# Redesigning a three-helix minibinder against an NlpC/P60 family protein, mutation by mutation

The target here is an NlpC/P60 family protein from Lactobacillales, and the sequence below may be only one domain of it. Proteins of this family are best known as enzymes that cut cell-wall peptides.

Target sequence: MTLVGKSSYSYGGGRTDSSVAKNEFDCSSFIAWFYRKAGLPLVVQSAASTTLLAQTGTEVEWSNMQRGDVLVTPNTYTEDRLHAAIYLGNGFILHDSSPTNGVAISRLNELVNYKTSKTLTWADLLKPGTVRRETSE

The starting design is a 77-residue minibinder.

Starting design: MLSTAEQIRQLKREFDAFIREMEAEARGLPPKKRRKLFGIMDEFRGIMAAFEDDDAPALAEMALRAVKRHLRRAVNQ

Structure prediction before any mutation:
């Protein structure tokens, strides 16, 4: 079962059986849920966080990211800037965010809130962080 | 009970069928909007074509669903 078009962004959601059953996720709990469903659990669902996701798999350079890699913002960001996404290739990400109203595809060079920000893109937000290769074992 | 490779190939066939549908709808749109949509469809072809037989079908399926949502919204706007 896919979440695209059937989920909403819910800050703090996706960490209990109830919220998972209701498709209520945020950025990190979506990633945890996705990889668990794919058979490659990264973190415990109830404990999903950008901090824990940044420690999974092996780090690769931004210039070497590949389809399936997880992009995570720096742990030095304020809570409102924390984010995580799955890279799809060709400059696209799959992620759950408030600006997208749930699970969606976005371009890395697309503005985060394109009606309210003229300069901040998803790439600007994510590039200072880490890229995690989860499937290399 | 499809193998991973069969699941990927099935998702790619579903994508191709969806794109033909969207191209048909786009041909009825004003030229500027039509060109923009065809450009987007070409980029999505790249995403879907990059999935290999041993990739995770779950990721390909989610990518396909996201592509469908994006294009449906774009055509209807």
């Amino acid at each position: 079962m896919t979440l695209v078009g059937k989920s909403s962004y819910s800050y703090g959601g996706g960490r209990t059986d109830s919220s998972v059953a209701k498709n209520e996720f945020d950025c990190s709990s979506f990633i945890a849920w996705f990889y668990r469903k794919a058979g490659l659990p990264l973190v415990v669902q109830s404990a999903a966080s950008t901090t824990l996701l940044a420690q999974t798999g092996t780090e690769v350079e931004w210039s070497n990211m590949q389809r399936g890699d997880v992009l995570v913002t720096p742990n030095t960001y304020t809570e409102d800037r924390l984010h995580a996404a799955i890279y799809l290739g060709n400059g696209f990400i799959l992620h759950d965010s408030s600006p997208t109203n749930g699970v969606a595809i976005s371009r890395l060079n697309e503005l985060v809130n394109y009606k309210t920000s003229k300069t901040l893109t998803w790439a600007d937000l994510l590039k200072p962080g880490t890229v995690r290769r989860e499937t290399s074992e | 009970m499809l193998s991973t490779a069969e699941q990927i190939r099935q998702l790619k066939r579903e994508f191709d069928a969806f794109i033909r549908e969207m191209e048909a709808e786009a041909r009825g749109l004003p030229p500027k909007k039509r060109r923009k949509l065809f450009g987007i469809m070409d980029e999505f072809r790249g995403i879907m074509a990059a999935f290999e037989d041993d990739d995770a079908p779950a990721l390909a399926e989610m990518a396909l669903r996201a592509v469908k949502r994006h294009l449906r919204r774009a055509v209807n706007q």

It sat on the target through helix 2, helix 3 and the loop between them. On helix 2, the binder's Glu43 paired with target Arg107 and, like Phe44 and Ile47, packed on target Phe92. In the loop, Phe51 and Asp55 both met target Arg67, the latter through a salt bridge. On helix 3, Met62 reached into a greasy patch that included target Phe30, Phe34 and Leu94, flanked by Leu59, Ala63 and Ala66. Every structure and every ranking below came out of a computer model, so read each effect on binding as a prediction, not a measurement.

Each design was compared with the incumbent, the best one so far.

## Phe51Trp and Leu59Met

This design changed a loop residue and a helix 3 residue together, and it ranked worse than the incumbent. Phe51 had packed on target Arg67, while Leu59 had covered target Phe34, Arg67 and Leu88. The model gave no trustworthy placement for either new side chain, so the new contacts can't be read. Perhaps the bulkier Trp or the more flexible Met fitted less well, but the pair can't be separated. The starting design remained the incumbent.

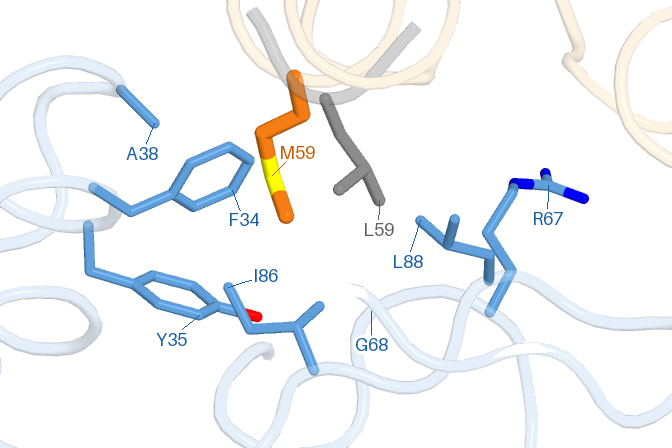
Close-up of Leu59Met, with the old side chain in gray, the new one in orange and target residues Phe34, Arg67 and Leu88 among those in blue. The close-ups each come from a single predicted structure, whose polar contacts are dashed; the text follows the consensus of the predictions, so the two can differ.

## Met62Asp and Arg69Ala

Both mutations were on helix 3, and predicted binding was greatly reduced. Met62 had touched target Thr2, Leu3, Val4, Phe30, Phe34 and Leu94, and Arg69 had packed on target Val4. Neither replacement was placed reliably. A likely reason is that Asp put a negative charge where a greasy side chain had met mostly greasy neighbors, though the loss of Arg69 may have contributed. The incumbent stayed.

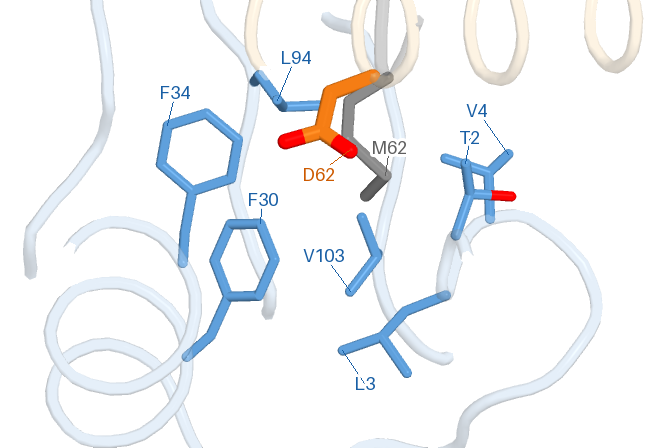
Close-up of Met62Asp, laid onto the earlier design's pose, with target residues Phe30, Phe34 and Leu94 among those drawn.

## Ala66Ser

This single mutation, also on helix 3, underperformed the incumbent in silico. Ala66 had packed on target Val4 and Ile105, two greasy side chains. The position of Ser66 was too uncertain to interpret, but the swap is small: it adds little more than a hydroxyl. The plausible inference is that a polar group was unwelcome against those neighbors. Ala66 was kept.

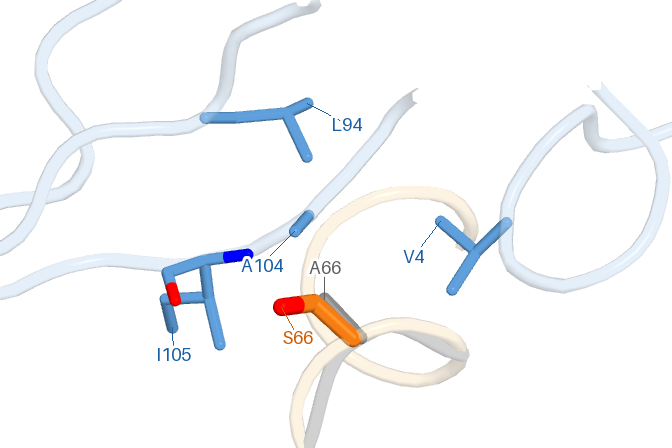
Close-up of Ala66Ser, laid onto the earlier design's pose, with target residues Val4 and Ile105 among those drawn.

## Phe51Glu and Arg65Tyr

With one mutation in the loop and one on helix 3, this design was strongly disfavored by the calculation. Phe51 had packed on target Arg67, and Arg65 on target Thr2 and Val4. On charge alone, Glu near an arginine sounds attractive, yet the model showed no dependable contact for it, or for Tyr65. Losing the aromatic ring at 51 may have cost more than a new charge could return, but Arg65Tyr shares the blame. Neither mutation was carried forward.

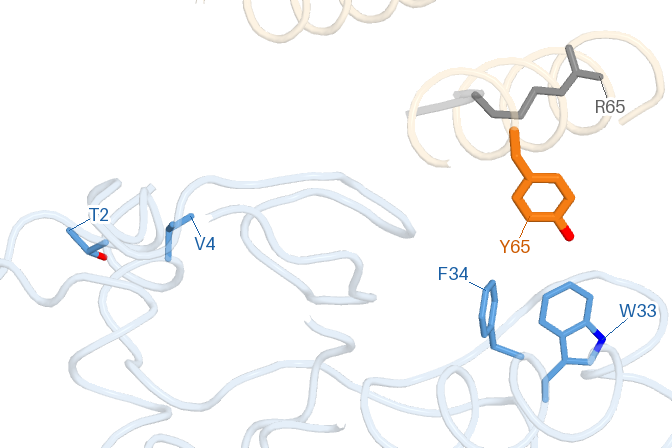
Close-up of Arg65Tyr, with target residues Thr2, Val4, Trp33 and Phe34 drawn.

## Met62Ile and Ala66Met

This helix 3 pair ranked worse than the incumbent. Met62 had spanned the patch from target Thr2 to Leu94, and Ala66 had sat on target Val4 and Ile105. Both new residues are greasy, so polarity is not the issue. Shape may be: Ile is shorter and branched, and Met is much larger than Ala. The modeled positions were too unsure to say which change mattered more, and the incumbent was left as it was.

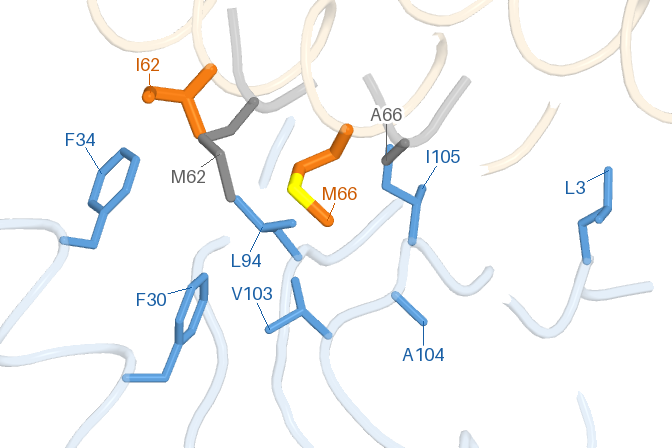
Close-up of Met62Ile and Ala66Met, with target residues Phe30, Phe34, Leu94 and Ile105 among those drawn.

## Phe44Leu and Ala50Gly

Both mutations were on helix 2, and the combination outperformed the incumbent in silico. Phe44 had packed on target Phe92; Leu44 made only slight contact with target Ile105. Residue 50 kept its backbone hydrogen bond to target Arg67 as Gly. Nearby, the backbone hydrogen bond to target Asn90 moved from Gly46 to Glu43. These contacts don't show a clear gain, so the cause stays open, as does the share owed to each mutation. Leu44 and Gly50 were both carried forward in the new incumbent.

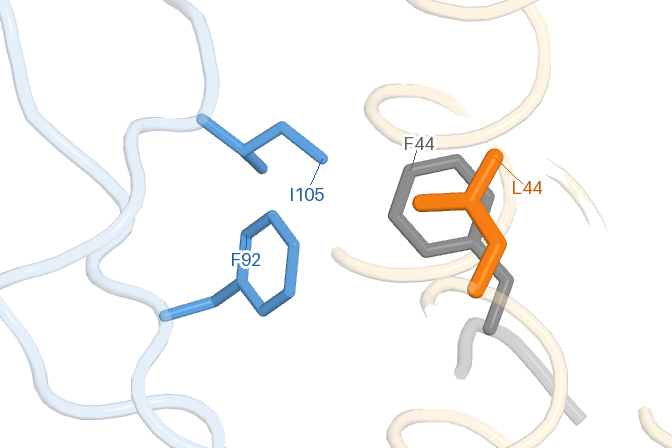
Close-up of Phe44Leu, with target residues Phe92 and Ile105 drawn.

## Gly46Glu

Tested on the new incumbent, this helix 2 mutation ranked worse. Gly46 had only grazed target Asn90, whereas Glu46 packed on it and formed a backbone hydrogen bond to it. Elsewhere, the binder's Glu61 and Met62 picked up target Thr2 and Val67 picked up target Ile105, while His70 let go of Ile105. On paper that is a net gain in contacts, so the contacts don't explain the result. Gly46 stayed.

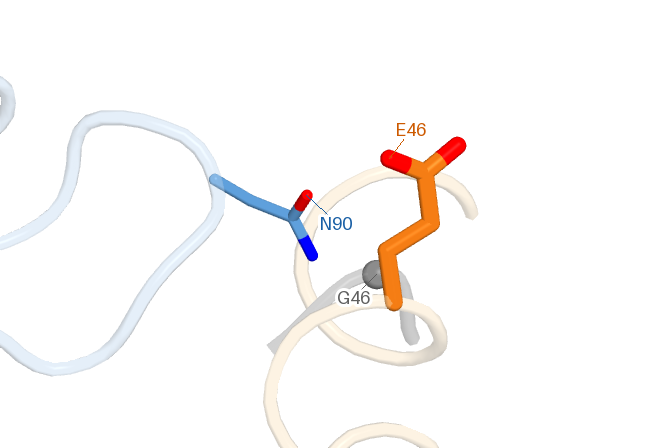
Close-up of Gly46Glu, with target residue Asn90 drawn.

## Ala58Glu

This mutation near the start of helix 3 was favored by the calculation. Ala58 had made only marginal contact with target Phe34 and Ala38, and Glu58 packed on both. The simplest inference is that the longer side chain covered more of the target here than a methyl group could. Glu58 joined Leu44 and Gly50 in the incumbent.

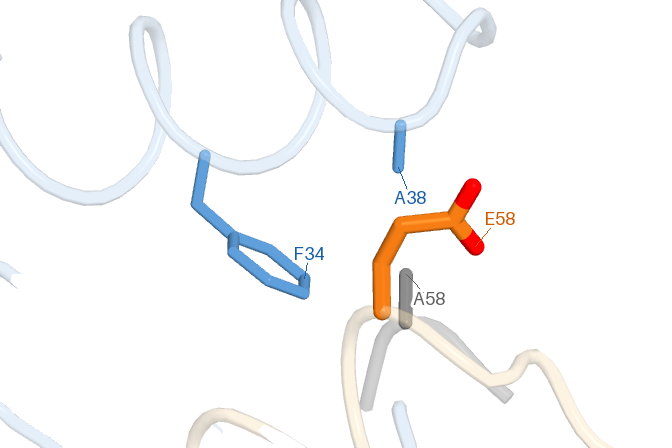
Close-up of Ala58Glu, with target residues Phe34 and Ala38 drawn.

## Gly46Glu, on the updated incumbent

The same helix 2 mutation was tried again, now beside Glu58, and this time it ranked far worse. Glu46 again packed on target Asn90, where Gly46 had barely made contact, but no backbone hydrogen bond accompanied it. As before, local packing improved while the ranking fell, and the contacts offer no clear reason. The incumbent kept Gly46.

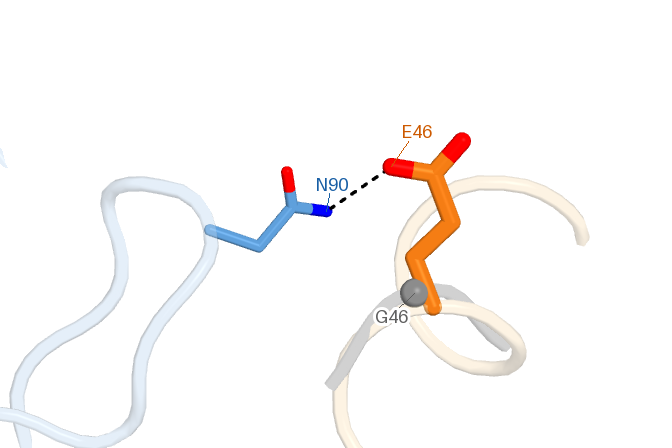
Close-up of Gly46Glu in the later design, with target residue Asn90 drawn.

## Phe51Asn

Changed on its own, loop residue 51 gave a large drop in predicted binding. Phe51 had packed on target Arg67, and the model could not settle where Asn51 belonged. Asn is smaller, polar and without a ring, so the likely loss is the broad aromatic face that had rested against the arginine. Phe51 was retained.

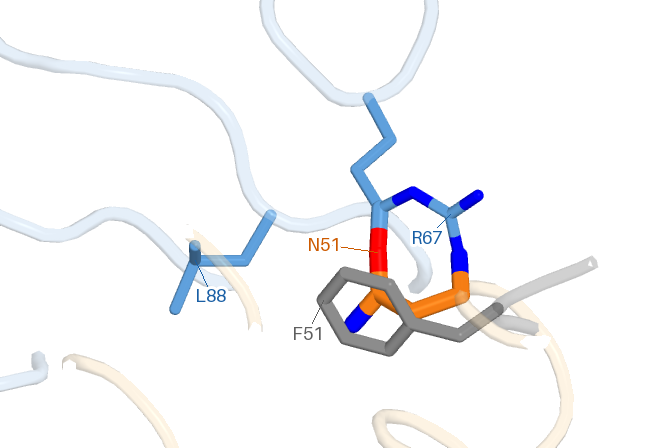
Close-up of Phe51Asn, with target residues Arg67 and Leu88 drawn.

## Ala63Arg

This helix 3 mutation was heavily disfavored by the calculation. Ala63 had packed on target Leu88, and no reliable pose emerged for Arg63. A long, charged side chain in place of a methyl group probably suited neither the space nor the greasy neighbor. The incumbent was unchanged.

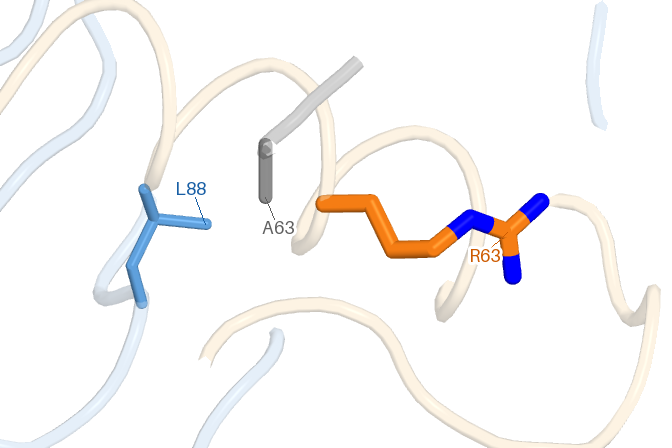
Close-up of Ala63Arg, laid onto the earlier design's pose, with target residue Leu88 drawn.

## Ala66Phe

Here helix 3 residue 66 received a large aromatic ring, and the design ranked far worse. In the incumbent, Ala66 packed on target Val4; the placement of Phe66 was not dependable. Phe is greasy, so size is the likelier problem, which fits a position where the small Ala sat close to the target. Ala66 stayed in place.

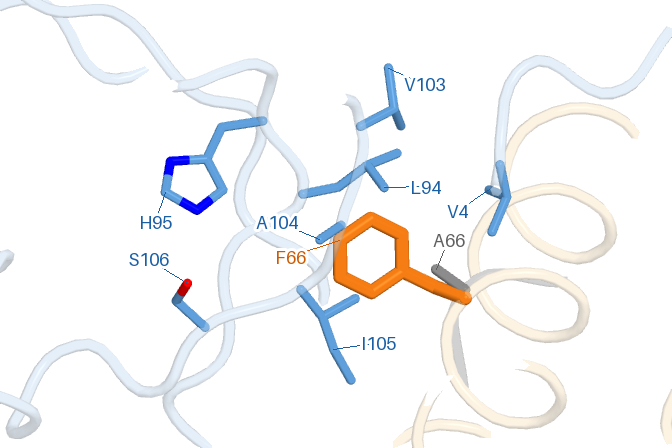
Close-up of Ala66Phe, laid onto the earlier design's pose, with target residues Val4, Leu94 and Ile105 among those drawn.

## Leu44Phe and Glu61Tyr

This design restored the original Phe on helix 2 and added a Tyr on helix 3, and it underperformed the incumbent by a wide margin. Phe44 packed on target Phe92 and Ile105, where Leu44 had touched only Phe92. Tyr61 packed on target Thr2, where Glu61 had no steady partner. Meanwhile, Met62 lost target Trp33 and Leu94 but gained Phe30, and Ala66 gained Ile105. The shift of Met62 may have been costly, but neither mutation can be blamed alone. Leu44 and Glu61 remained.

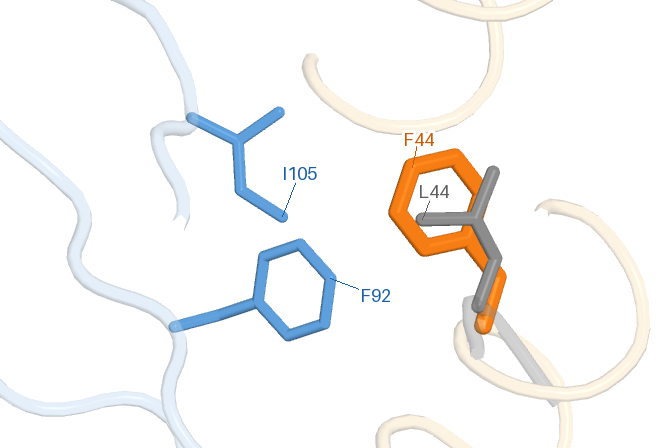
Close-up of Leu44Phe, with target residues Phe92 and Ile105 drawn.

## Gly50Tyr

At the end of helix 2, this mutation sharply reduced predicted binding. Gly50 had offered a backbone hydrogen bond to target Arg67, and no such contact could be confirmed for Tyr50. A bulky ring probably crowded a spot where the backbone itself approached the target. Gly50 was kept.

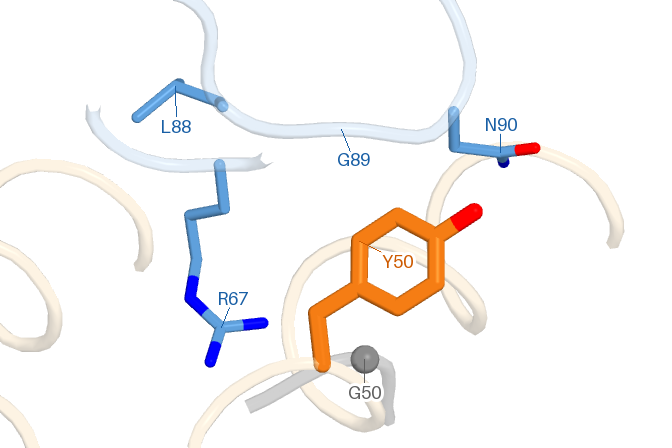
Close-up of Gly50Tyr, with target residues Arg67, Leu88, Gly89 and Asn90 drawn.

## Glu43Ser and His70Gln

One mutation on helix 2 and one on helix 3 left this design ranked far worse. Glu43 had made a salt bridge with target Arg107, packed on target Phe92 and held target Asn90 through its backbone; Ser43 only brushed Phe92 and Arg107. Gln70 packed on target Ala104 and its side chain hydrogen-bonded to the backbone of Ile105, on which His70 had packed. Ile47 and Ala66 also gained contact with Ile105. The lost charge pairing at 43 is the likeliest cost, though the mutations were not tested apart. Both original residues stayed.

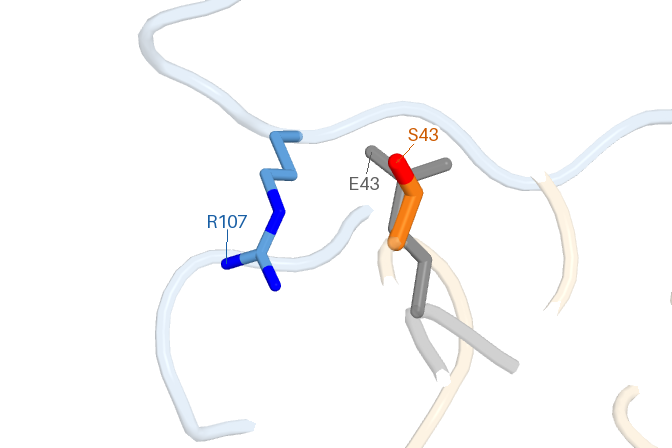
Close-up of Glu43Ser, with the old binder laid onto the new pose and target residue Arg107 drawn.

## Ala56Ile

This mutation in the loop before helix 3 improved predicted binding. Ala56 had no steady target contact, while Ile56 packed on target Tyr35. Ile47 also gained target Leu88, and Met62 gained Phe30. The inference is that a larger greasy side chain made use of an aromatic neighbor that Ala had left uncovered. Ile56 was carried forward.

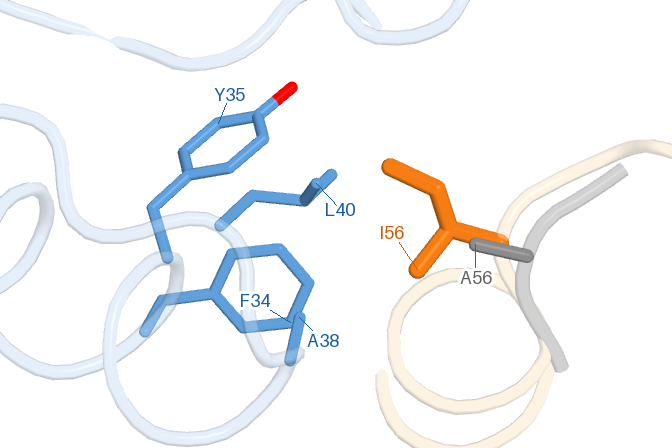
Close-up of Ala56Ile, with target residues Phe34, Tyr35, Ala38 and Leu40 drawn.

## The best design overall

That last design finished as the best overall, ranking far better than the start. It carries Phe44Leu, Ala50Gly, Ala56Ile and Ala58Glu.

Final design: MLSTAEQIRQLKREFDAFIREMEAEARGLPPKKRRKLFGIMDELRGIMAGFEDDDIPELAEMALRAVKRHLRRAVNQ

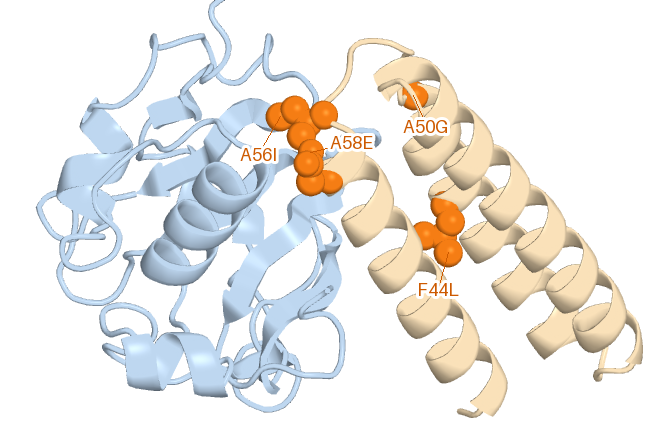
The whole final complex, with the target in pale blue, the binder in pale orange and the side chains that differ from the start as orange spheres.

## What this target wants from a binder

The predictions favor a mostly greasy helix 3 with strict size limits. Position 62 appears to need a long, flexible, greasy side chain such as Met to reach target Phe30, Trp33, Phe34 and Leu94; Asp and Ile both fared worse there, though each came with a partner mutation. Position 66 should stay small and nonpolar against target Val4: Ser and Phe each failed to improve on Ala when tested alone. Position 63, facing target Leu88, also favors Ala over Arg. Leu59 is best left alone, on weaker evidence.

Around target Arg67, the model prefers an aromatic Phe at 51, Asp at 55 for the salt bridge (never varied here), and a slim residue at 50, where Tyr was strongly disfavored. Glu43 is worth keeping for target Arg107, with the caveat that its replacement was tested only alongside another mutation. Leu44 did well in company, but its own share is unknown.

The room for growth lay at the edge, where Ile56 reached target Tyr35 and Glu58 covered target Phe34 and Ala38. Extra contact was no guarantee, however: Glu46 packed on target Asn90 and ranked worse both times, so Gly is the safer choice there.